# Tuning a minibinder against a flavin-nucleotide-binding protein

A phenylalanine sits in a loop of the flavin-nucleotide-binding protein from Micrococcaceae, presenting an aromatic ring right beside a charged glutamate. This protein is our target, and the binder is an 80-residue miniprotein.

Target sequence: MTDKNMVPEAETLNADECWKLLEHTSVGRLGVVVDGEPDVFPVSFKVDGEGLVFRTGSGTKLQAIEANSMVALEADSVSAEFGLAWSVVVKGKAVQDDAAGPALNEPRRGLFPWQGVGQDHLIRIVPQSVTGRRFTLSATGTWQTPLNEATRAGLE

Starting binder: GRRRRIPLRGRQRLKLRIGEGRRVEVDGEEVRVLVMPSADDDKVNVFIRVRKFIFQEEVPEEDPDEVTFDLEVEYEYDED

A model of the two together, with the target as the first chain:
């Protein structure tokens, strides 16, 4: 084992790891404040620079962002086959990015099955914090805390 | 219970991006490999699953589409 380490049950990710994971992910959950209450909806997004971009239509979602620009975006992945999962949250300010080029950072077509006809507004999240964690999973694909090798040996 | 060491050795060259995984066979054992980012910008993490055990190795990022790593695994298990 030239001491290849057993993966810990959970591990805090640094900012660079979080952004790299987000770069390879295209769907998340956007949290906003609507009339003082939290609301959550799915978004397709892309990392652009040290921020995130997504598109939205006109309506309540855009009006909520204009009224309170503080948002959070969460993305995650679960792989029961490989026994790992992660979650990343970016908090920051949402601003309309009307200066972006028309195809700049547009998500791929398979990532917007719910996108309707209409005018798209490009929104940029300017990050104020990013946090993330990585977890090991059980063989059943649930969130569990498997014993590490040292702990397992001590139990026997 | 008896402790067993199963040294698996091999070198694998795989064409994987961050977030991708692959199943390979090493010494008759199924090994599952997942590539994830590392805290070091010049490296990636290769997560290696052998049976229920998951191991980690940081390897240099040689090419955005290629990962080369040494597989060397030793683990304890109870035979009961």
């Amino acid at each position: 084992m030239t001491d290849k380490n057993m993966v810990p049950e959970a591990e805090t990710l640094n900012a660079d790891e979080c952004w790299k994971l987000l770069e390879h992910t295209s769907v998340g959950r956007l949290g906003v404040v609507v009339d003082g209450e939290p609301d959550v909806f799915p978004v397709s997004f892309k990392v652009d620079g040290e921020g995130l971009v997504f598109r939205t239509g006109s309506g309540t979602k855009l009006q909520a962002i204009e009224a309170n620009s503080m948002v959070a975006l969460e993305a995650d992945s679960v792989s029961a086959e490989f026994g790992l999962a992660w979650s990343v949250v970016v908090k920051g300010k949402a601003v309309q990015d009307d200066a972006a080029g028309p195809a700049l950072n547009e998500p791929r077509r398979g990532l917007f099955p719910w996108q309707g006809v209409g005018q798209d507004h490009l929104i940029r999240i300017v990050p104020q914090s990013v946090t993330g964690r990585r977890f090991t999973l059980s063989a059943t694909g649930t969130w569990q805390t498997p014993l590490n090798e040292a702990t397992r040996a001590g139990l026997e | 219970g008896r402790r067993r060491r199963i040294p698996l050795r091999g070198r694998q060259r795989l064409k994987l991006r961050i977030g991708e995984g692959r199943r390979v066979e090493v010494d008759g054992e199924e090994v599952r490999v997942l590539v994830m980012p590392s805290a070091d910008d010049d490296k990636v993490n290769v997560f290696i699953r052998v049976r229920k055990f998951i191991f980690q190795e940081e390897v240099p990022e040689e090419d955005p589409d290629e990962v080369t790593f040494d597989l060397e695994v030793e683990y304890e298990y109870d035979e009961d």

All structures and outcomes here are predicted by computation, and none is measured in a laboratory. Each trial swaps binder residues in the incumbent, the best design so far.

## I48->Q + F53->R + E76->Y

The binder's I48 rests on target K4 and its F53 on target M6, while its E76 has no steady partner. What happens with glutamine, arginine and tyrosine in their places?

The variant heavily underperforms in silico, with no reliable binding pose. Losing hydrophobic contact with the target's N-terminal stretch may be responsible.

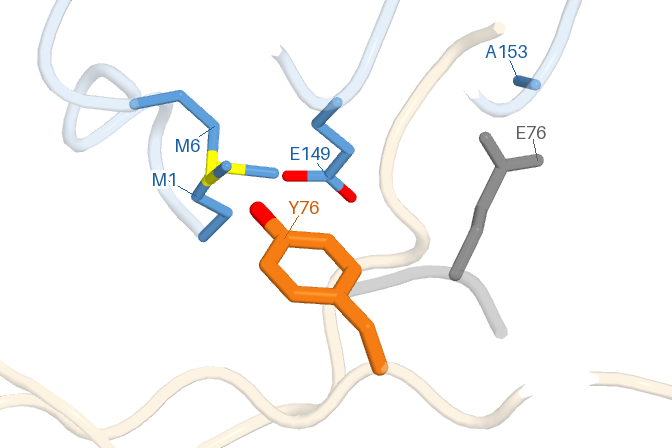
E76->Y is overlaid on the earlier pose, old side chain gray and new orange, with target M1, M6, E149 and A153 in blue. Here and below, any dashes link polar atoms that lie close in one sampled model; the text goes by what most predictions agree on, which may be fewer bonds.

## R32->E

On binder strand 3, R32 lies against target E81 and F82 and hydrogen-bonds to the E81 backbone. How does reversing its charge play out?

It outperforms the start in silico and becomes the incumbent. The pose shifts: binder F47 gains target F82 and binder P37 gains target H24, while binder M36 loses its packing. E32 still touches target F82 but sits near the like-charged E81, so the benefit may come from the rearrangement.

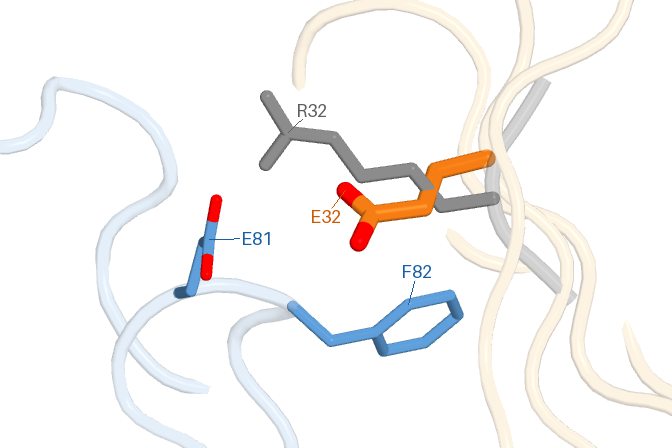
R32->E is shown beside target E81 and F82.

## V73->T

V73, on binder strand 6, touches target D3. Does threonine, similar in shape but polar, make a difference?

The two designs are about level in silico, and the incumbent stays. T73 has no steady partner and binder I18 leaves target H24, suggesting that neither contact matters much here.

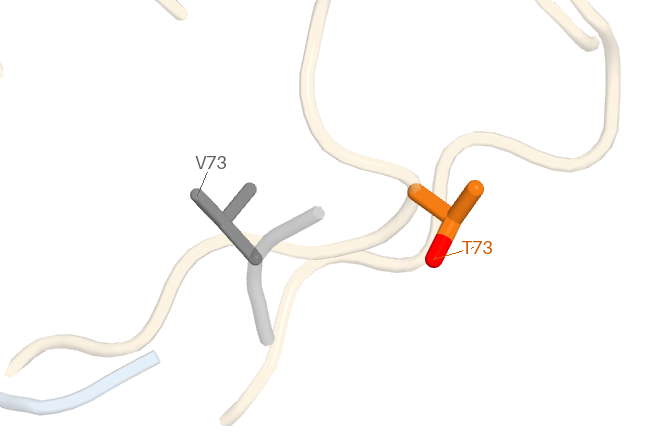
V73->T is shown with the old binder overlaid on the new pose and no target residue close enough to draw.

## A39->G + Q56->R

The binder's loop residue A39 meets target D16 and E17, and its Q56 pairs backbone to backbone with target N5. What do glycine and arginine bring?

Together they outperform the incumbent in silico and are carried forward. G39 only grazes its neighbours, while R56 keeps the backbone bond but approaches the like-charged target R134. These contacts do not explain the gain.

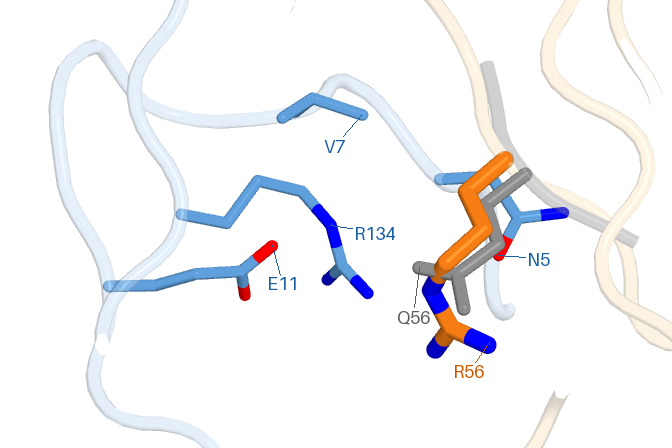
Q56->R appears with target N5, V7, E11 and R134.

## F55->Y + R56->N

On binder strand 5, F55 lies against target N5 and M6, next to R56 and its backbone bond. How do tyrosine and asparagine fare?

They underperform in silico by a wide margin. The pose shifts, Y55 meets target T151 instead, and N56 has no steady partner. Disrupted strand pairing is a likely cause.

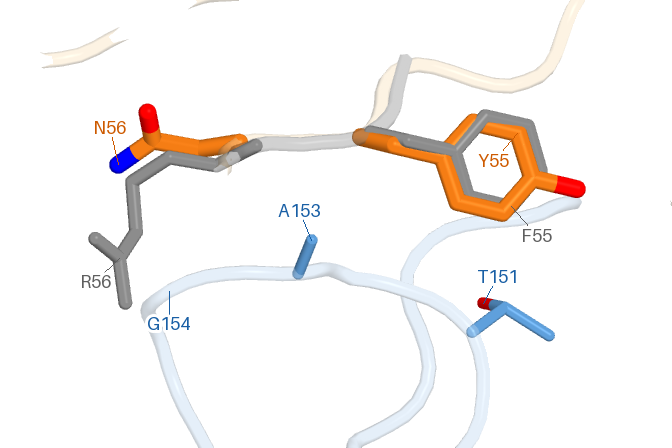
F55->Y + R56->N appears near target T151, A153 and G154, with the old binder overlaid on the new pose.

## E32->V + L34->M + F47->A

Binder E32, L34 and F47 all touch target F82, and F47 also reaches target V7, L84 and R134. What follows from valine, methionine and alanine?

The design underperforms severely in silico and finds no dependable pose. Removing the F47 ring plausibly leaves a hollow in the interface, though that swap is not tested alone.

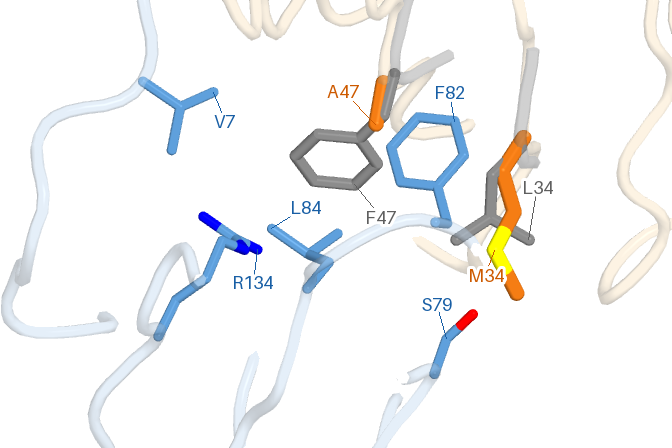
F47->A + L34->M is overlaid on the earlier pose among target V7, S79, F82, L84 and R134.

## E32->A + S38->A

Binder E32 leans on target F82, while the binder's loop residue S38 skims target E17 and K20. What if both become alanine?

In silico, the pair greatly underperforms, leaving the pose uncertain. Alanine may be too short to cover target F82, or the loop may need its serine.

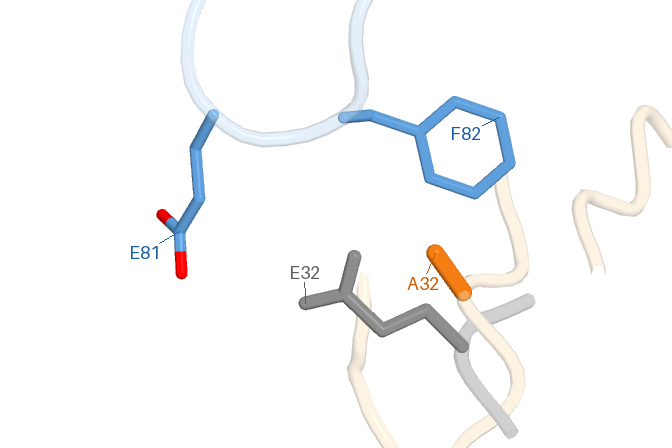
E32->A is overlaid on the earlier pose beside target E81 and F82.

## E32->K + L34->Y

Binder E32 and L34 share target F82. How do a positive lysine and an aromatic tyrosine compare?

They underperform by far in silico. K32 touches target E81 and F82, and Y34 touches target F82 and L84, but binder F47 loses F82 and binder N45 loses its hydrogen bond to target E17. The bulkier tyrosine may displace useful contacts.

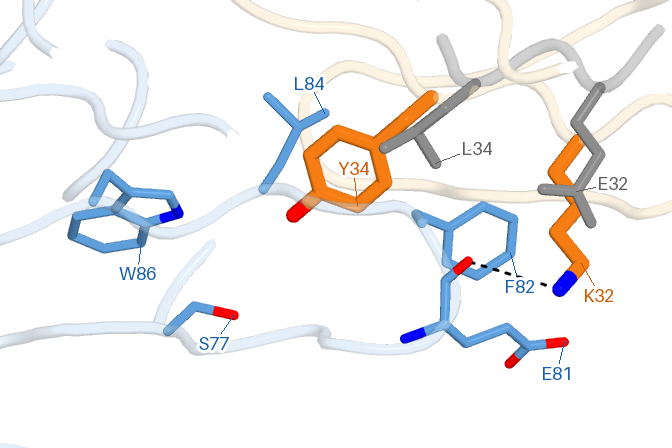
L34->Y + E32->K is shown with target S77, E81, F82, L84 and W86.

## R23->I

From binder strand 2, R23 forms a salt bridge with target E81. What does a hydrophobic isoleucine do there?

This lone swap sharply underperforms in silico, and no trustworthy pose emerges. Isoleucine cannot pair with a carboxylate, which suggests that the salt bridge anchors the binder.

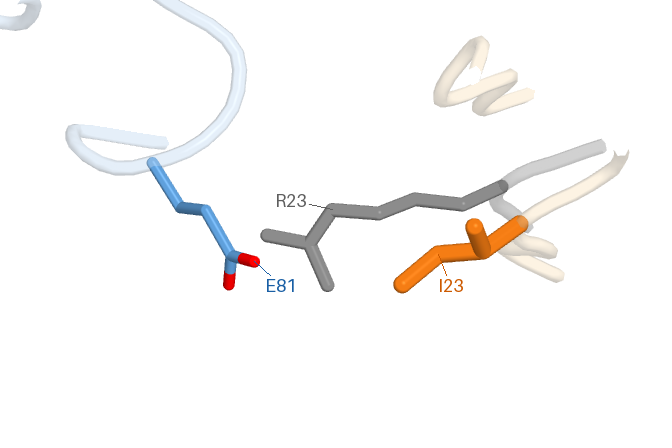
R23->I is overlaid on the earlier pose next to target E81.

## G21->S + E32->R + M36->Q

In the binder, G21 has no steady partner, E32 touches target F82, and M36 brushes target L21 and W86. Where do serine, a restored arginine and glutamine lead?

The trio outperforms in silico and becomes the incumbent. R32 again hydrogen-bonds to the target E81 backbone, while S21 and Q36 make only faint contact. Binder R23, L34 and V73 gain packing on target E81, L84 and M1, respectively. Since glutamate beats arginine earlier, the preference at position 32 may depend on its neighbours, or the other swaps may supply the gain.

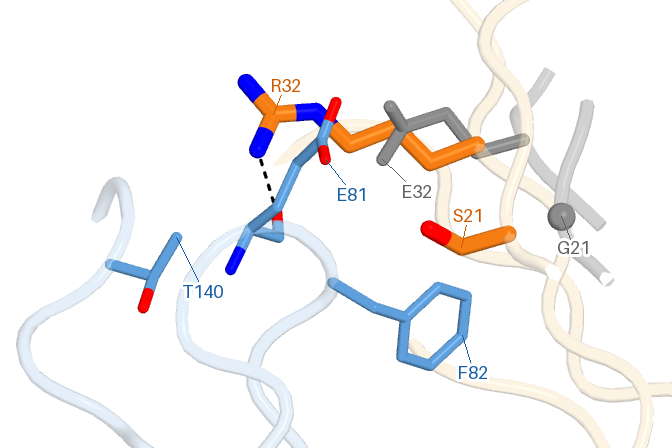
E32->R + G21->S appears with target E81, F82 and T140.

## D41->P + F55->I

The binder's loop residue D41 makes a salt bridge with target K20, and its F55 now nestles against target M1, T2, N5 and M6. What comes of proline and isoleucine?

The result strongly underperforms in silico. The binder sits differently, with the salt bridge gone and I55 just grazing target W143. Either the lost charge or the lost ring could account for it.

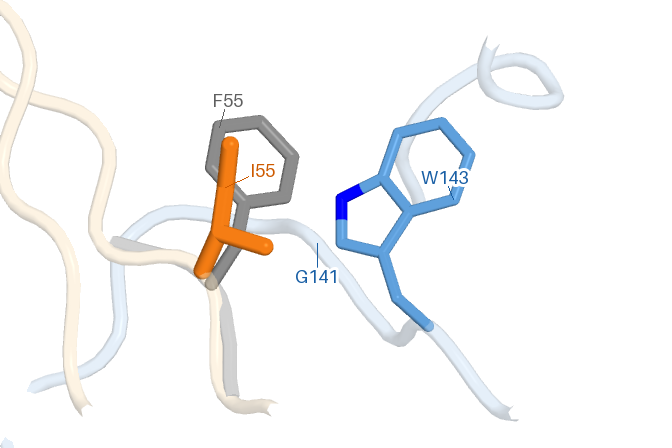
F55->I appears near target G141 and W143, with the old binder overlaid on the new pose.

## R32->Y + F55->R

Binder R32 engages target E81 and F82, while binder F55 covers the target's N-terminus. What if the first turns aromatic and the second positive?

In silico the variant underperforms badly, without a credible pose. Tyrosine lacks arginine's hydrogen-bonding geometry, and a charge at position 55 may poorly replace the ring.

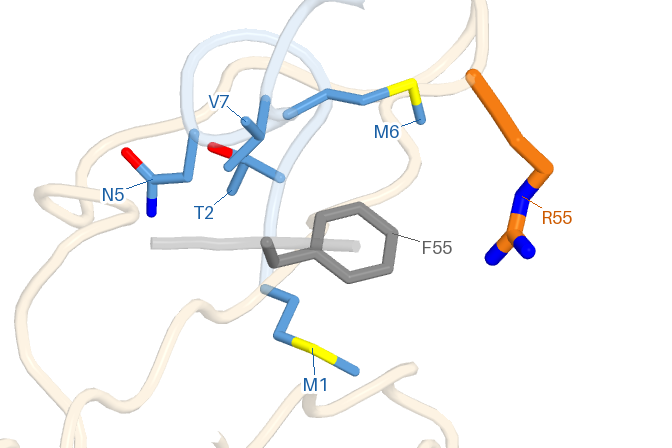
F55->R is overlaid on the earlier pose with target M1, T2, N5, M6 and V7.

## E25->R + R32->I + G39->P

Binder E25 has no steady contact, R32 bonds to the target E81 backbone, and G39 skims target D16, E17 and K20. How do arginine, isoleucine and proline perform?

They underperform in silico. I32 keeps target F82 but cannot make the side-chain hydrogen bond, R25 finds no partner, and binder I48 and V73 leave target M1. These losses may outweigh P39's packing on target D16 and E17 and a new salt bridge from binder R56 to target E11.

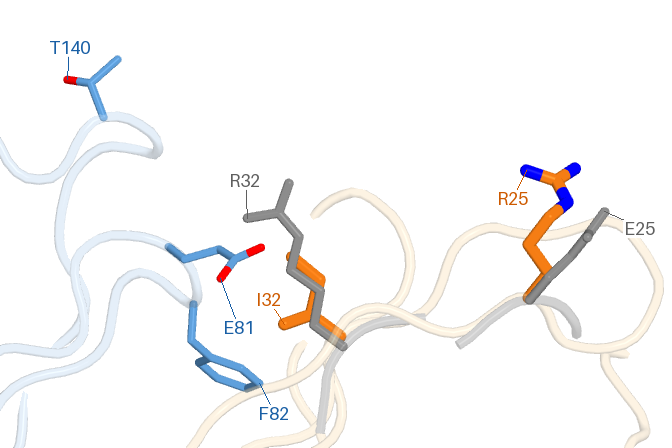
R32->I + E25->R is shown with target E81, F82 and T140.

## R32->L + K52->R + F55->I

The binder's loop residue K52 lacks a steady partner, whereas R32 holds target E81 and F82, and F55 the target's N-terminus. What happens with arginine at 52 and aliphatic side chains at the other two?

The design underperforms steeply in silico, and its placement is uncertain. The lost hydrogen bond and ring seem likelier causes than the conservative loop swap.

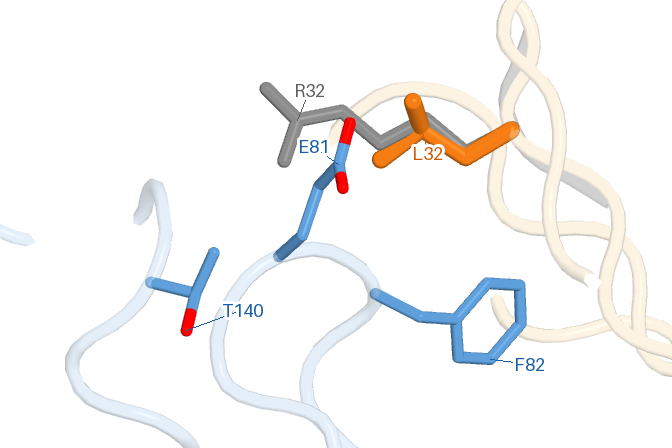
R32->L is overlaid on the earlier pose beside target E81, F82 and T140.

## L34->W

L34, on binder strand 3, fits against target F82 and L84. How does the much larger tryptophan do?

It underperforms the incumbent in silico. W34 keeps both partners and adds target S79, so the contacts alone give no explanation. Leucine's shape may simply suit this space better.

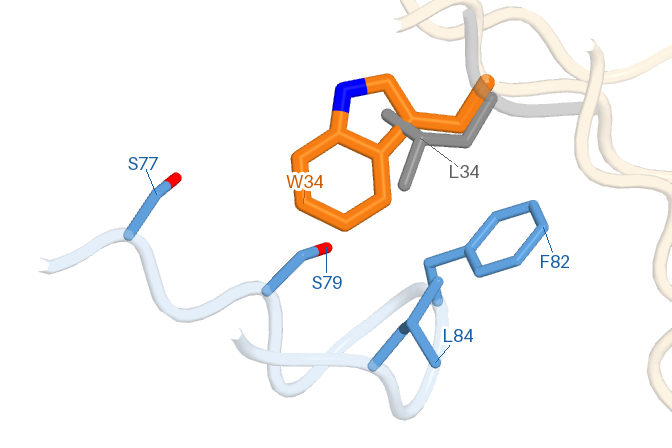
L34->W appears among target S77, S79, F82 and L84.

## Q36->M + F53->H + R56->Q

Binder Q36 lightly touches target L21, L84, W86 and R134, F53 brushes target M6, and R56 pairs with target N5. What do methionine, histidine and glutamine change?

The combination underperforms in silico by a large margin. M36 settles on target L21 and W86 in a different pose, while H53 and Q56 have no steady partners. The new packing apparently cannot offset loosening strand 5.

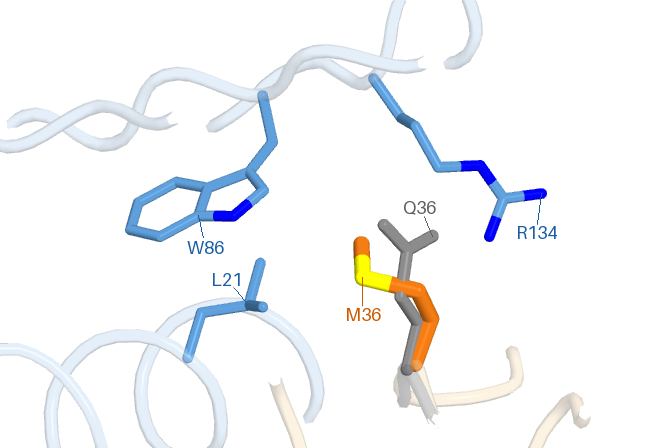
Q36->M appears with target L21, W86 and R134, with the old binder overlaid on the new pose.

## Q36->M + G39->P + R56->Q

Suppose the same swaps at 36 and 56 come with proline at binder G39, which skims target D16, E17 and K20. What is the result this time?

This variant also heavily underperforms in silico. M36 meets target L21, W86 and R134, and P39 meets target E17, but the pose shifts and Q56 loses the backbone bond to target N5. Again, local packing may come at the expense of strand pairing.

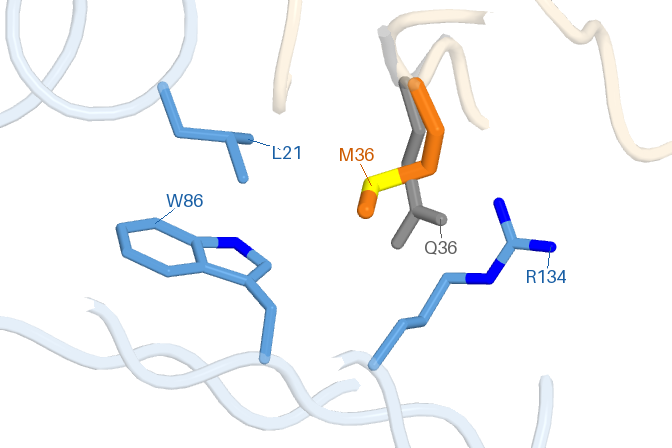
Q36->M is shown beside target L21, W86 and R134, with the old binder overlaid on the new pose.

## L34->P + D41->S

Binder L34 touches target F82 and L84, and binder D41 pairs with target K20. How does the design respond to proline and serine?

It greatly underperforms in silico. P34 retains only target F82, and S41 hardly reaches target K20. Proline, lacking a backbone NH, may distort the strand, and the lost salt bridge may add to the cost.

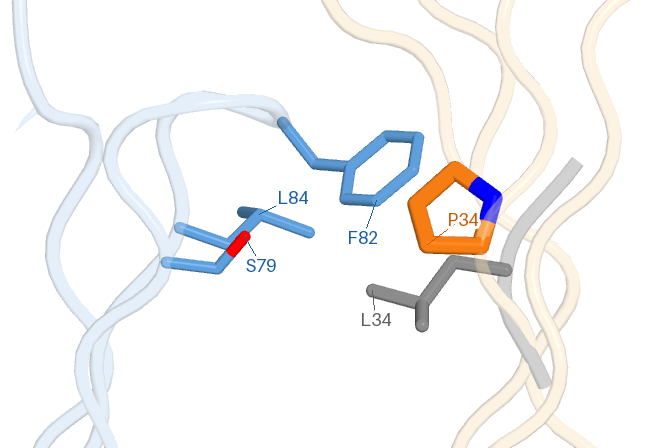
L34->P appears with target S79, F82 and L84.

## V33->I + R49->H + R56->Q

Binder V33 grazes target F82, R49 lies against that residue and bonds to its backbone, and R56 pairs with target N5. What about isoleucine, histidine and glutamine?

The variant underperforms in silico. The new residues preserve those contacts, though binder V73 loses target M1, so the cause remains unclear.

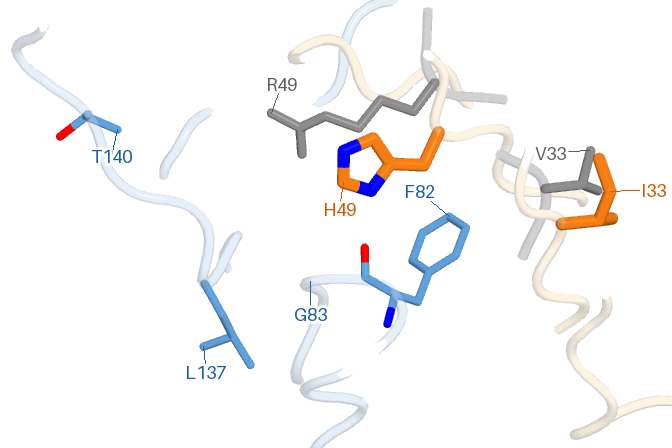
R49->H + V33->I is shown with target F82, G83, L137 and T140.

## What this target wants from a binder

The best design carries G21->S + M36->Q + A39->G + Q56->R, with position 32 back at arginine, and it far outperforms the start in silico.

Final binder: GRRRRIPLRGRQRLKLRIGESRRVEVDGEEVRVLVQPSGDDDKVNVFIRVRKFIFREEVPEEDPDEVTFDLEVEYEYDED

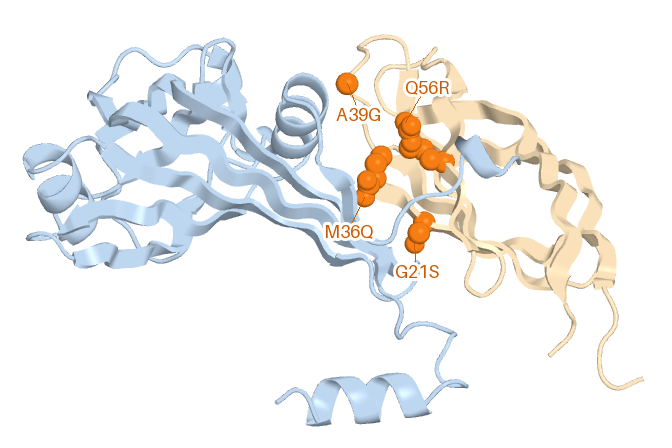
The final complex shows the target in pale blue and the binder in pale orange, with side chains that differ from the start as orange spheres.

The predictions favor surrounding target F82 with the binder's L34, F47, R49 and a long side chain at 32, where arginine and glutamate each serve in different settings. They also favor R23 opposite target E81 and, less certainly, D41 opposite target K20. Along the target's N-terminus, the preferred designs keep phenylalanine at binder position 55 and backbone pairing through I54 and R56. Glutamine at 36 and glycine at 39 accompany gains, though neither is tested alone.

For predicted binding, avoid a hydrophobic replacement for R23, large rings or proline at 34, and combinations that strip F47 or F55 or pull strand 5 away. Only R23->I and L34->W isolate a cost, so the other cautions rest on grouped swaps.